# Mutational analysis of a nanobody designed against HUB1

The target was the ubiquitin-like modifier HUB1 from Sordariales.

Target sequence: MIIVTVNDRLGTKAQIPALPSDTIKQFKVMVAMKIGREPHEILLKRQGERPFKDILTLSEYGISNGVQIDLEVDAGD

Starting nanobody (numbered sequentially, not by an antibody scheme): QVQLVESGGGLVQAGGSLRLSCAASGSISSNNFTGWYRQAPGKERELVAAINGGGTTKYADSVKGRFTISRDNAKNTVYLQMNSLKPEDTAVYYCNFVEYYLSGGVETPESYWGKGTPVTVSS

All structures and binding outcomes described here were predicted by computation, and none was measured.

## 1. Y100E/P109G

In the nanobody's CDR3, Tyr100 hydrogen-bonded to the backbone of target Gln15 and packed against Lys34, while Pro109 rested on target Ile3, Gln15 and Pro17. The Y100E/P109G mutant showed much poorer predicted binding than the starting design. No reliable complex was obtained. Both rings were removed together, so the loss could not be assigned to either.

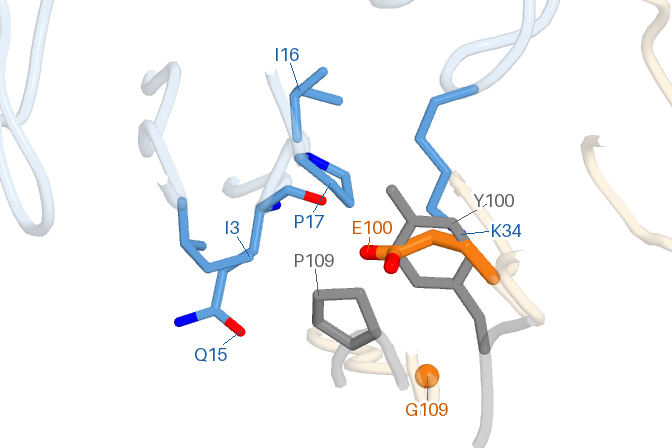
Y100E/P109G laid onto the earlier pose near target Ile3, Gln15, Pro17 and Lys34, with old side chains gray, new ones orange and target residues blue. Throughout, dashed lines are the polar contacts of just the one model drawn; the text counts only contacts that most of the models share.

## 2. K58F/P109L

Lys58 in CDR2 touched Val29 of the target helix, and Pro109 lay against the target strands. The predicted net effect of K58F/P109L was negligible, and the mutations were not kept. Phe58 still met Val29, while Leu109 retained target Ile3 and Gln15 but lost Pro17. Either mutation might have masked an effect of the other.

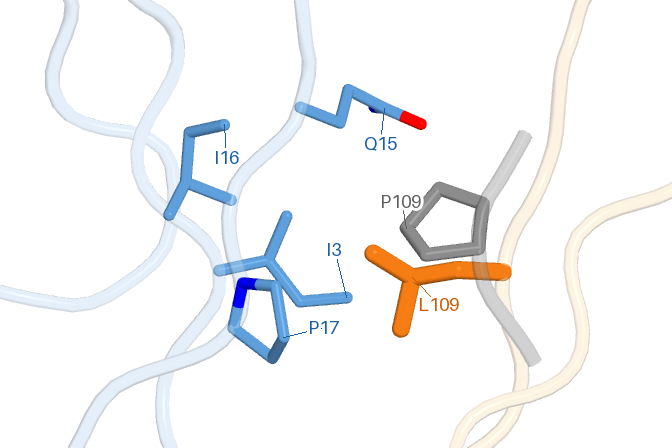
P109L beside target Ile3, Gln15, Ile16 and Pro17.

## 3. N31D/Y100D

Asn31 in CDR1 only grazed target Lys34, against which Tyr100 packed. The computed effect of N31D/Y100D was strongly unfavorable for binding. The mutant could not be placed with confidence. Two carboxylates near a lysine evidently did not make up for the side chains they replaced.

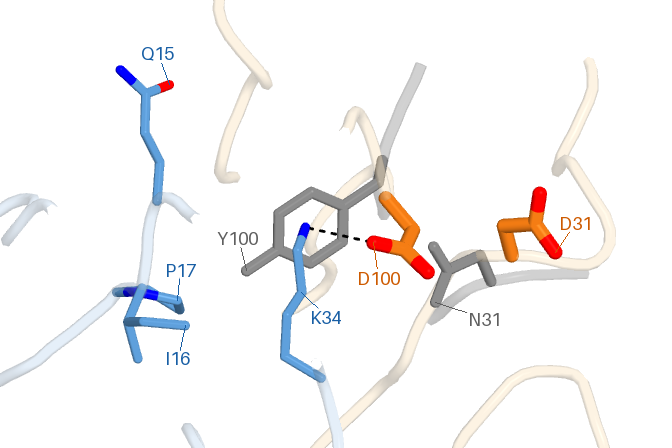
N31D/Y100D near target Gln15, Ile16, Pro17 and Lys34.

## 4. Y100E

This mutation changed only Tyr100, the link between target Gln15 and Lys34. With Y100E applied, contact with the target was predicted to weaken greatly. No dependable binding mode emerged, so this mutation sufficed for a loss like that of mutant 1. Glutamate might pair with lysine, but it offers no ring for packing and normally cannot donate a hydrogen bond to a backbone carbonyl.

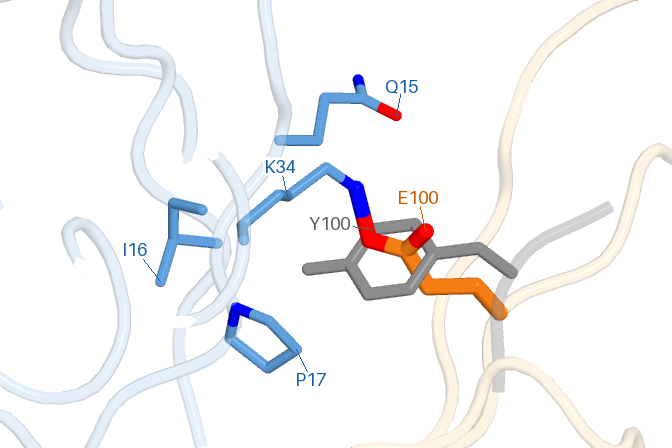
Y100E near target Gln15, Ile16, Pro17 and Lys34.

## 5. Y100A

Tyr100, with its contacts to target Gln15 and Lys34, was cut back to a methyl group. The Y100A mutant showed far poorer modelled binding. Its position on the target was uncertain. Because alanine is uncharged, the earlier losses probably reflected the missing tyrosine more than the added acid.

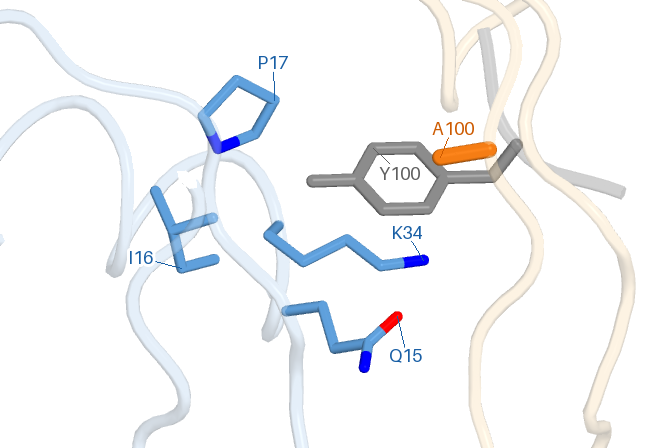
Y100A laid onto the earlier pose near target Gln15, Ile16, Pro17 and Lys34.

## 6. T108V

Thr108 in CDR3 made only glancing contact with target Gln15. T108V probably made no difference to predicted binding and was not retained. Val108, similar in shape, remained just as peripheral, which suggested that the threonine hydroxyl contributed little.

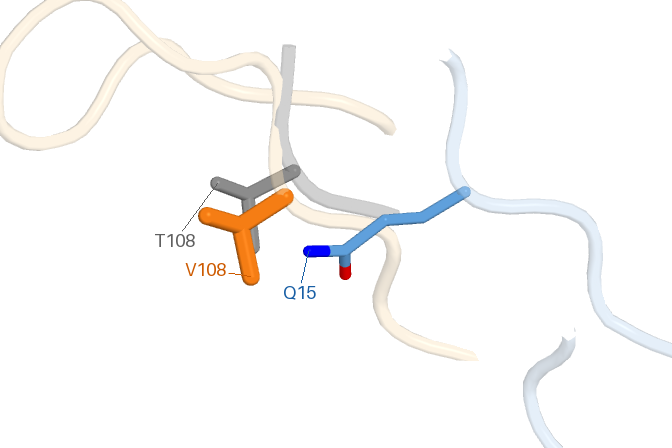
T108V beside target Gln15.

## 7. P109L

Pro109, which covered target Ile3, Gln15 and Pro17, was now changed to leucine alone. The predicted effect was unfavorable for binding. No convincing complex formed, possibly because proline's compact ring both fitted the strand surface and restrained CDR3. The comparison with mutant 2 suggested that K58F had offset this cost there.

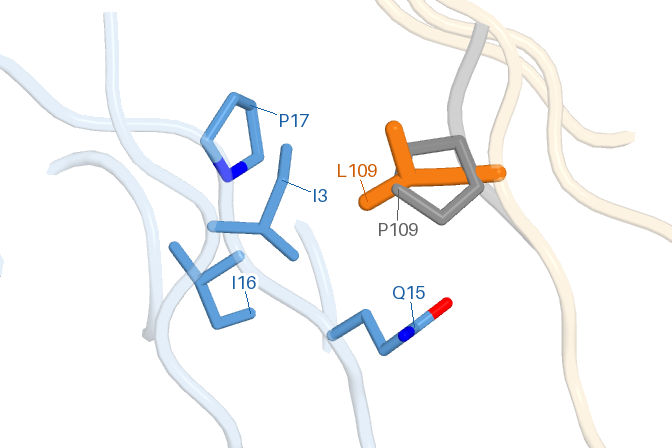
P109L near target Ile3, Gln15, Ile16 and Pro17.

## 8. P109F

An aromatic ring replaced Pro109 over the same target patch of Ile3, Gln15 and Pro17. With P109F in place, binding was expected to weaken. The docking was again unreliable. As with leucine, extra hydrophobic bulk seemed a poor substitute for proline's shape and rigidity.

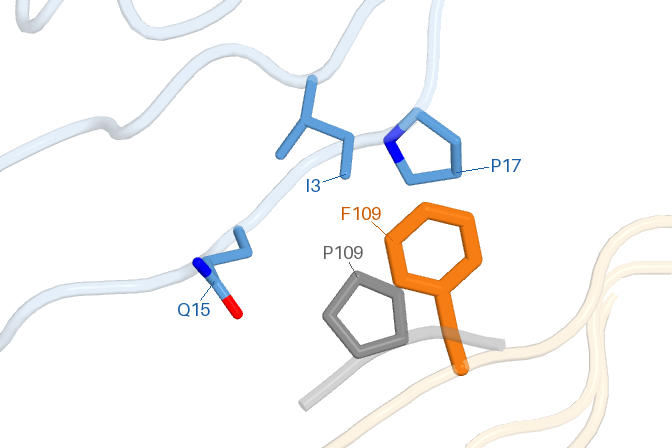
P109F near target Ile3, Gln15 and Pro17.

## 9. F33I/V98P

Phe33 in CDR1 packed against Met30 and Met33 of the target helix, and Val98 in CDR3 touched target Pro17. The F33I/V98P mutant showed poorer predicted binding. Its contacts could not be established. Isoleucine may have covered the methionines less well, or proline may have distorted the base of CDR3, but neither was tested separately.

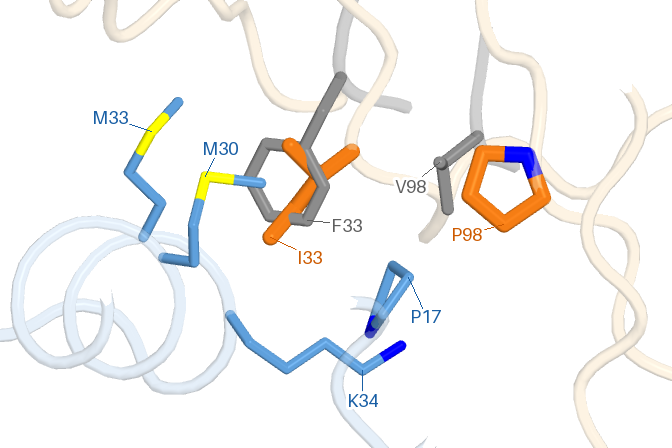
F33I/V98P near target Pro17, Met30, Met33 and Lys34.

## 10. N31W/Y100H

Asn31 lay at the fringe of target Lys34, and Tyr100 spanned Lys34 and Gln15. N31W/Y100H was modelled as a severe impairment. No trustworthy arrangement was found. Histidine is aromatic and can donate a hydrogen bond, but it may have been too short here; the bulky Trp31 could also have interfered.

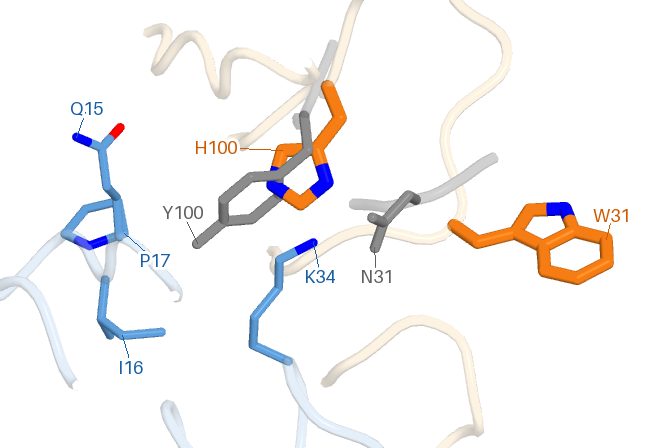
N31W/Y100H laid onto the earlier pose near target Gln15, Ile16, Pro17 and Lys34.

## 11. N52F/Y100R

Asn52 in CDR2 lay against target Met33, while Tyr100 engaged target Gln15 and Lys34. The computed effect of N52F/Y100R was highly unfavorable. The complex was poorly defined. Arginine would have placed a positive charge beside Lys34, a plausible liability that left the effect of Phe52 unknown.

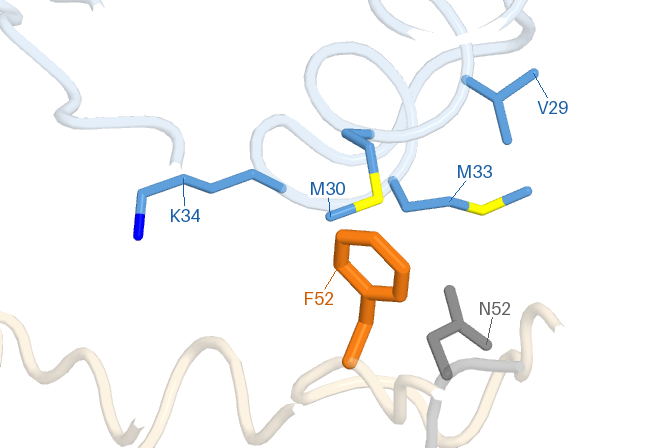
N52F near target Val29, Met30, Met33 and Lys34.

## 12. T56R/Y100R

Thr56 in CDR2 brushed target Met33 and was mutated together with Tyr100, the partner of target Gln15 and Lys34. On applying T56R/Y100R, contact was predicted to weaken sharply. No clear pose resulted. The shared Y100R was the simplest explanation for this mutant and the last, although it was never isolated.

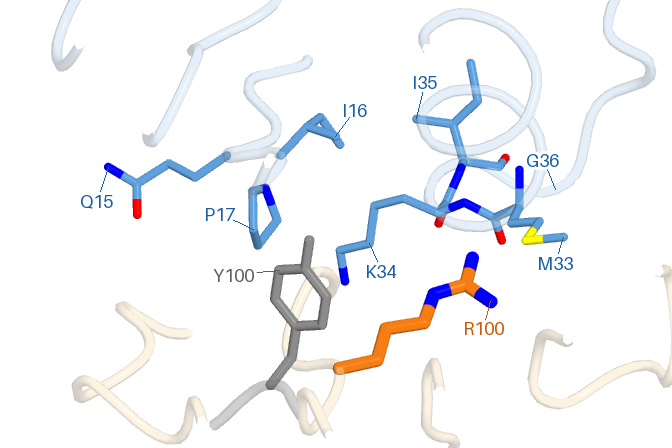
Y100R laid onto the earlier pose near target Gln15, Pro17, Met33 and Lys34.

## 13. S111F

Ser111, late in CDR3, was barely in reach of target Met1. The S111F mutant showed poorer computed binding. It had no well-supported pose to explain the loss, although a large ring may have crowded this edge of the interface.

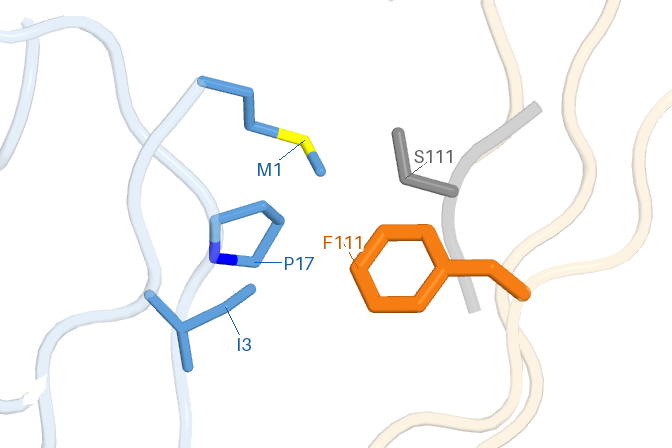
S111F near target Met1, Ile3 and Pro17.

## 14. F33S/Y100V

Phe33 covered target Met30 and Met33, and Tyr100 contacted target Gln15 and Lys34. F33S/Y100V amounted to a large predicted impairment. The binding mode was unresolved. Both aromatic contacts with the helix were removed, but the earlier losses at position 100 left the cost of Ser33 unclear.

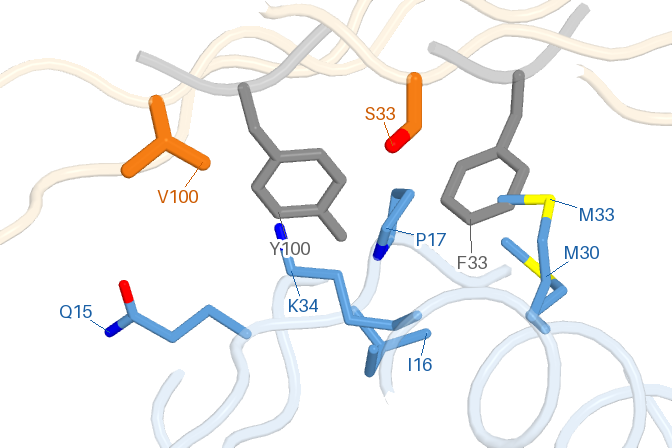
F33S/Y100V near target Gln15, Pro17, Met30, Met33 and Lys34.

## 15. T56I/K58H

In CDR2, Thr56 skimmed target Met33 and Lys58 touched target Val29. The predicted effect of T56I/K58H was strongly favorable, and this mutant replaced the starting design as the best design so far.

Ile56 packed against target Met33 and Gly36, while His58 kept Val29 and added target Pro39. Elsewhere in the nanobody, Asn52 gained a hydrogen bond to the Met33 backbone and Tyr100 gained packing against target Gln15. A more hydrophobic side chain and a compact ring probably suited this largely nonpolar helix face better than threonine and a charged lysine, seating the whole nanobody more closely. Neither mutation could be credited individually.

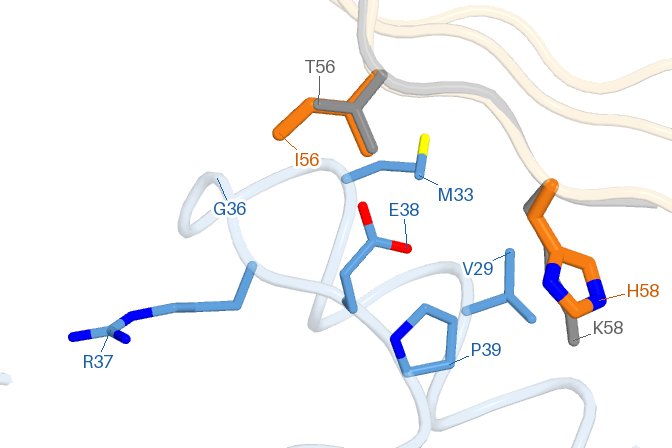
T56I/K58H near target Val29, Met33, Gly36 and Pro39, with the old nanobody laid onto the new pose.

## 16. I56F

In the T56I/K58H background, Ile56 contacted target Met33 and Gly36. With I56F, binding was expected to persist about unchanged, and isoleucine was retained. Phe56 kept Met33 but exchanged Gly36 for target Arg37 and Glu38. The larger ring apparently traded one peripheral contact for others of similar worth.

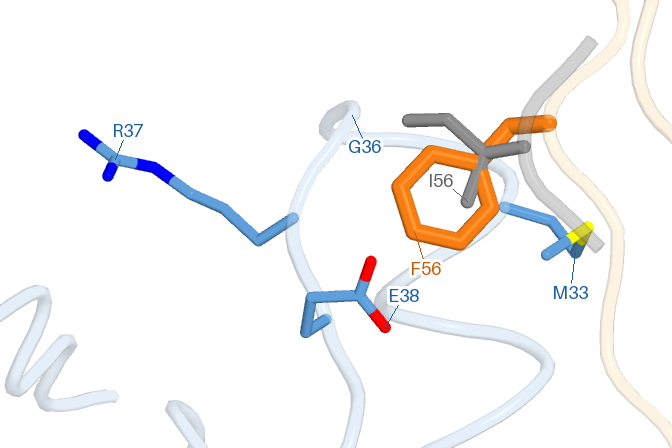
I56F beside target Met33, Gly36, Arg37 and Glu38.

## 17. S111L

In the best design so far, Ser111 rested against target Pro17. The S111L mutant showed poorer predicted binding and was set aside. Leu111 kept Pro17 and added target Met1, and framework Tyr37 gained contact with target Leu19. However, framework Leu47 lost target Gln26, Val29 and Met30. Bulk at position 111 may have tilted the nanobody away from the helix, in keeping with the result for phenylalanine.

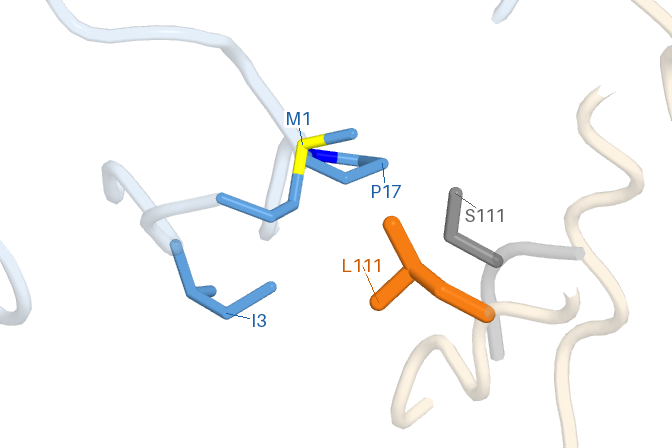
S111L beside target Met1, Ile3 and Pro17.

## 18. Y100W

In the T56I/K58H design, Tyr100 hydrogen-bonded to the target Gln15 backbone and packed against Gln15 and Lys34. Y100W was a predicted improvement and became the best design so far, with both CDR2 mutations carried forward.

Trp100 kept the hydrogen bond and the Lys34 contact, and packed against target Ile16 and Met30 in place of Gln15. The Leu47 backbone gained a hydrogen bond to target Gln26, while nanobody Glu44, Leu47 and Ile56 lost packing against target Ser21, Met30 and Gly36, respectively. The indole probably filled the space between strand and helix more fully, with its NH standing in for the tyrosine hydroxyl.

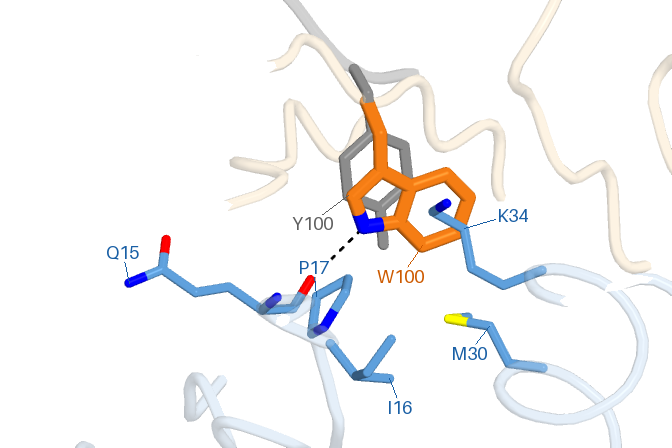
Y100W among target Gln15, Ile16, Pro17, Met30 and Lys34.

## 19. W100F

Trp100 bonded to the target Gln15 backbone and lay against target Ile16, Met30 and Lys34. The computed effect of W100F was strongly unfavorable, so tryptophan stayed. Phe100 retained only Lys34, and the bond from Leu47 to target Gln26 disappeared. New contacts from nanobody Ser111 to target Met1 and from Trp113 to target Leu19 did not compensate. Aromatic character alone seemed insufficient, since phenylalanine lacks the donor group shared by tyrosine and tryptophan.

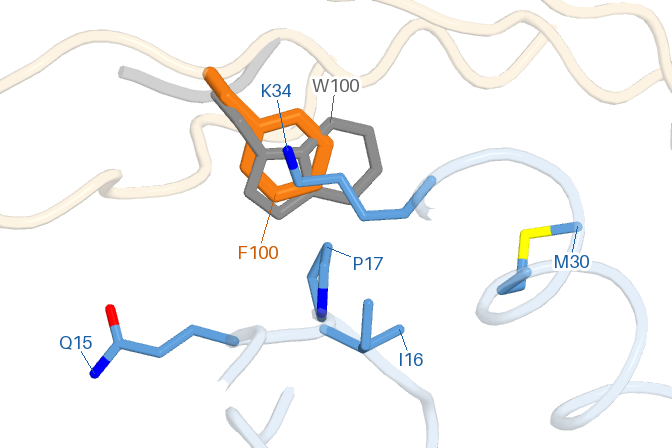
W100F among target Gln15, Ile16, Pro17, Met30 and Lys34.

## Final design and target preferences

The best design overall was T56I/K58H/Y100W, which had a confidently modelled interface and was predicted to bind far better than the starting nanobody.

Final sequence: QVQLVESGGGLVQAGGSLRLSCAASGSISSNNFTGWYRQAPGKERELVAAINGGGITHYADSVKGRFTISRDNAKNTVYLQMNSLKPEDTAVYYCNFVEWYLSGGVETPESYWGKGTPVTVSS

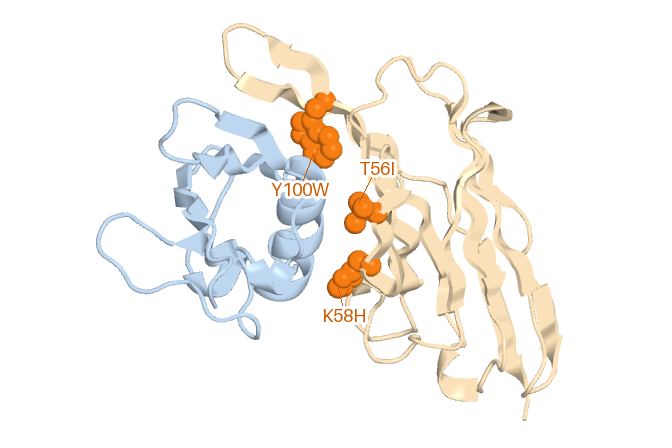
The final complex, with the target pale blue, the nanobody pale orange and the mutated side chains as orange spheres.

The predictions favored a nanobody bridging the target's Gln15 strand and the helix bearing Val29, Met30, Met33 and Lys34. Position 100 was the most sensitive site tested and called for a large aromatic side chain able to hydrogen-bond to the Gln15 backbone, with tryptophan preferred to tyrosine. In CDR2, the models favored a hydrophobic residue at 56, either isoleucine or phenylalanine, together with histidine at 58, over target Met33 and Val29.

Compact residues were preferred near target Pro17, namely proline at 109 and serine at 111. The final model also retained Phe33 on the two helix methionines, Val98 on Pro17 and Met30, Asn52 bonded to the Met33 backbone, and Glu107 pairing with the target strand and forming a salt bridge to Lys34, although none was tested alone. The predictions argued against small, charged or non-donating side chains at 100 and against added bulk at 109 or 111, even where it offered a new local contact.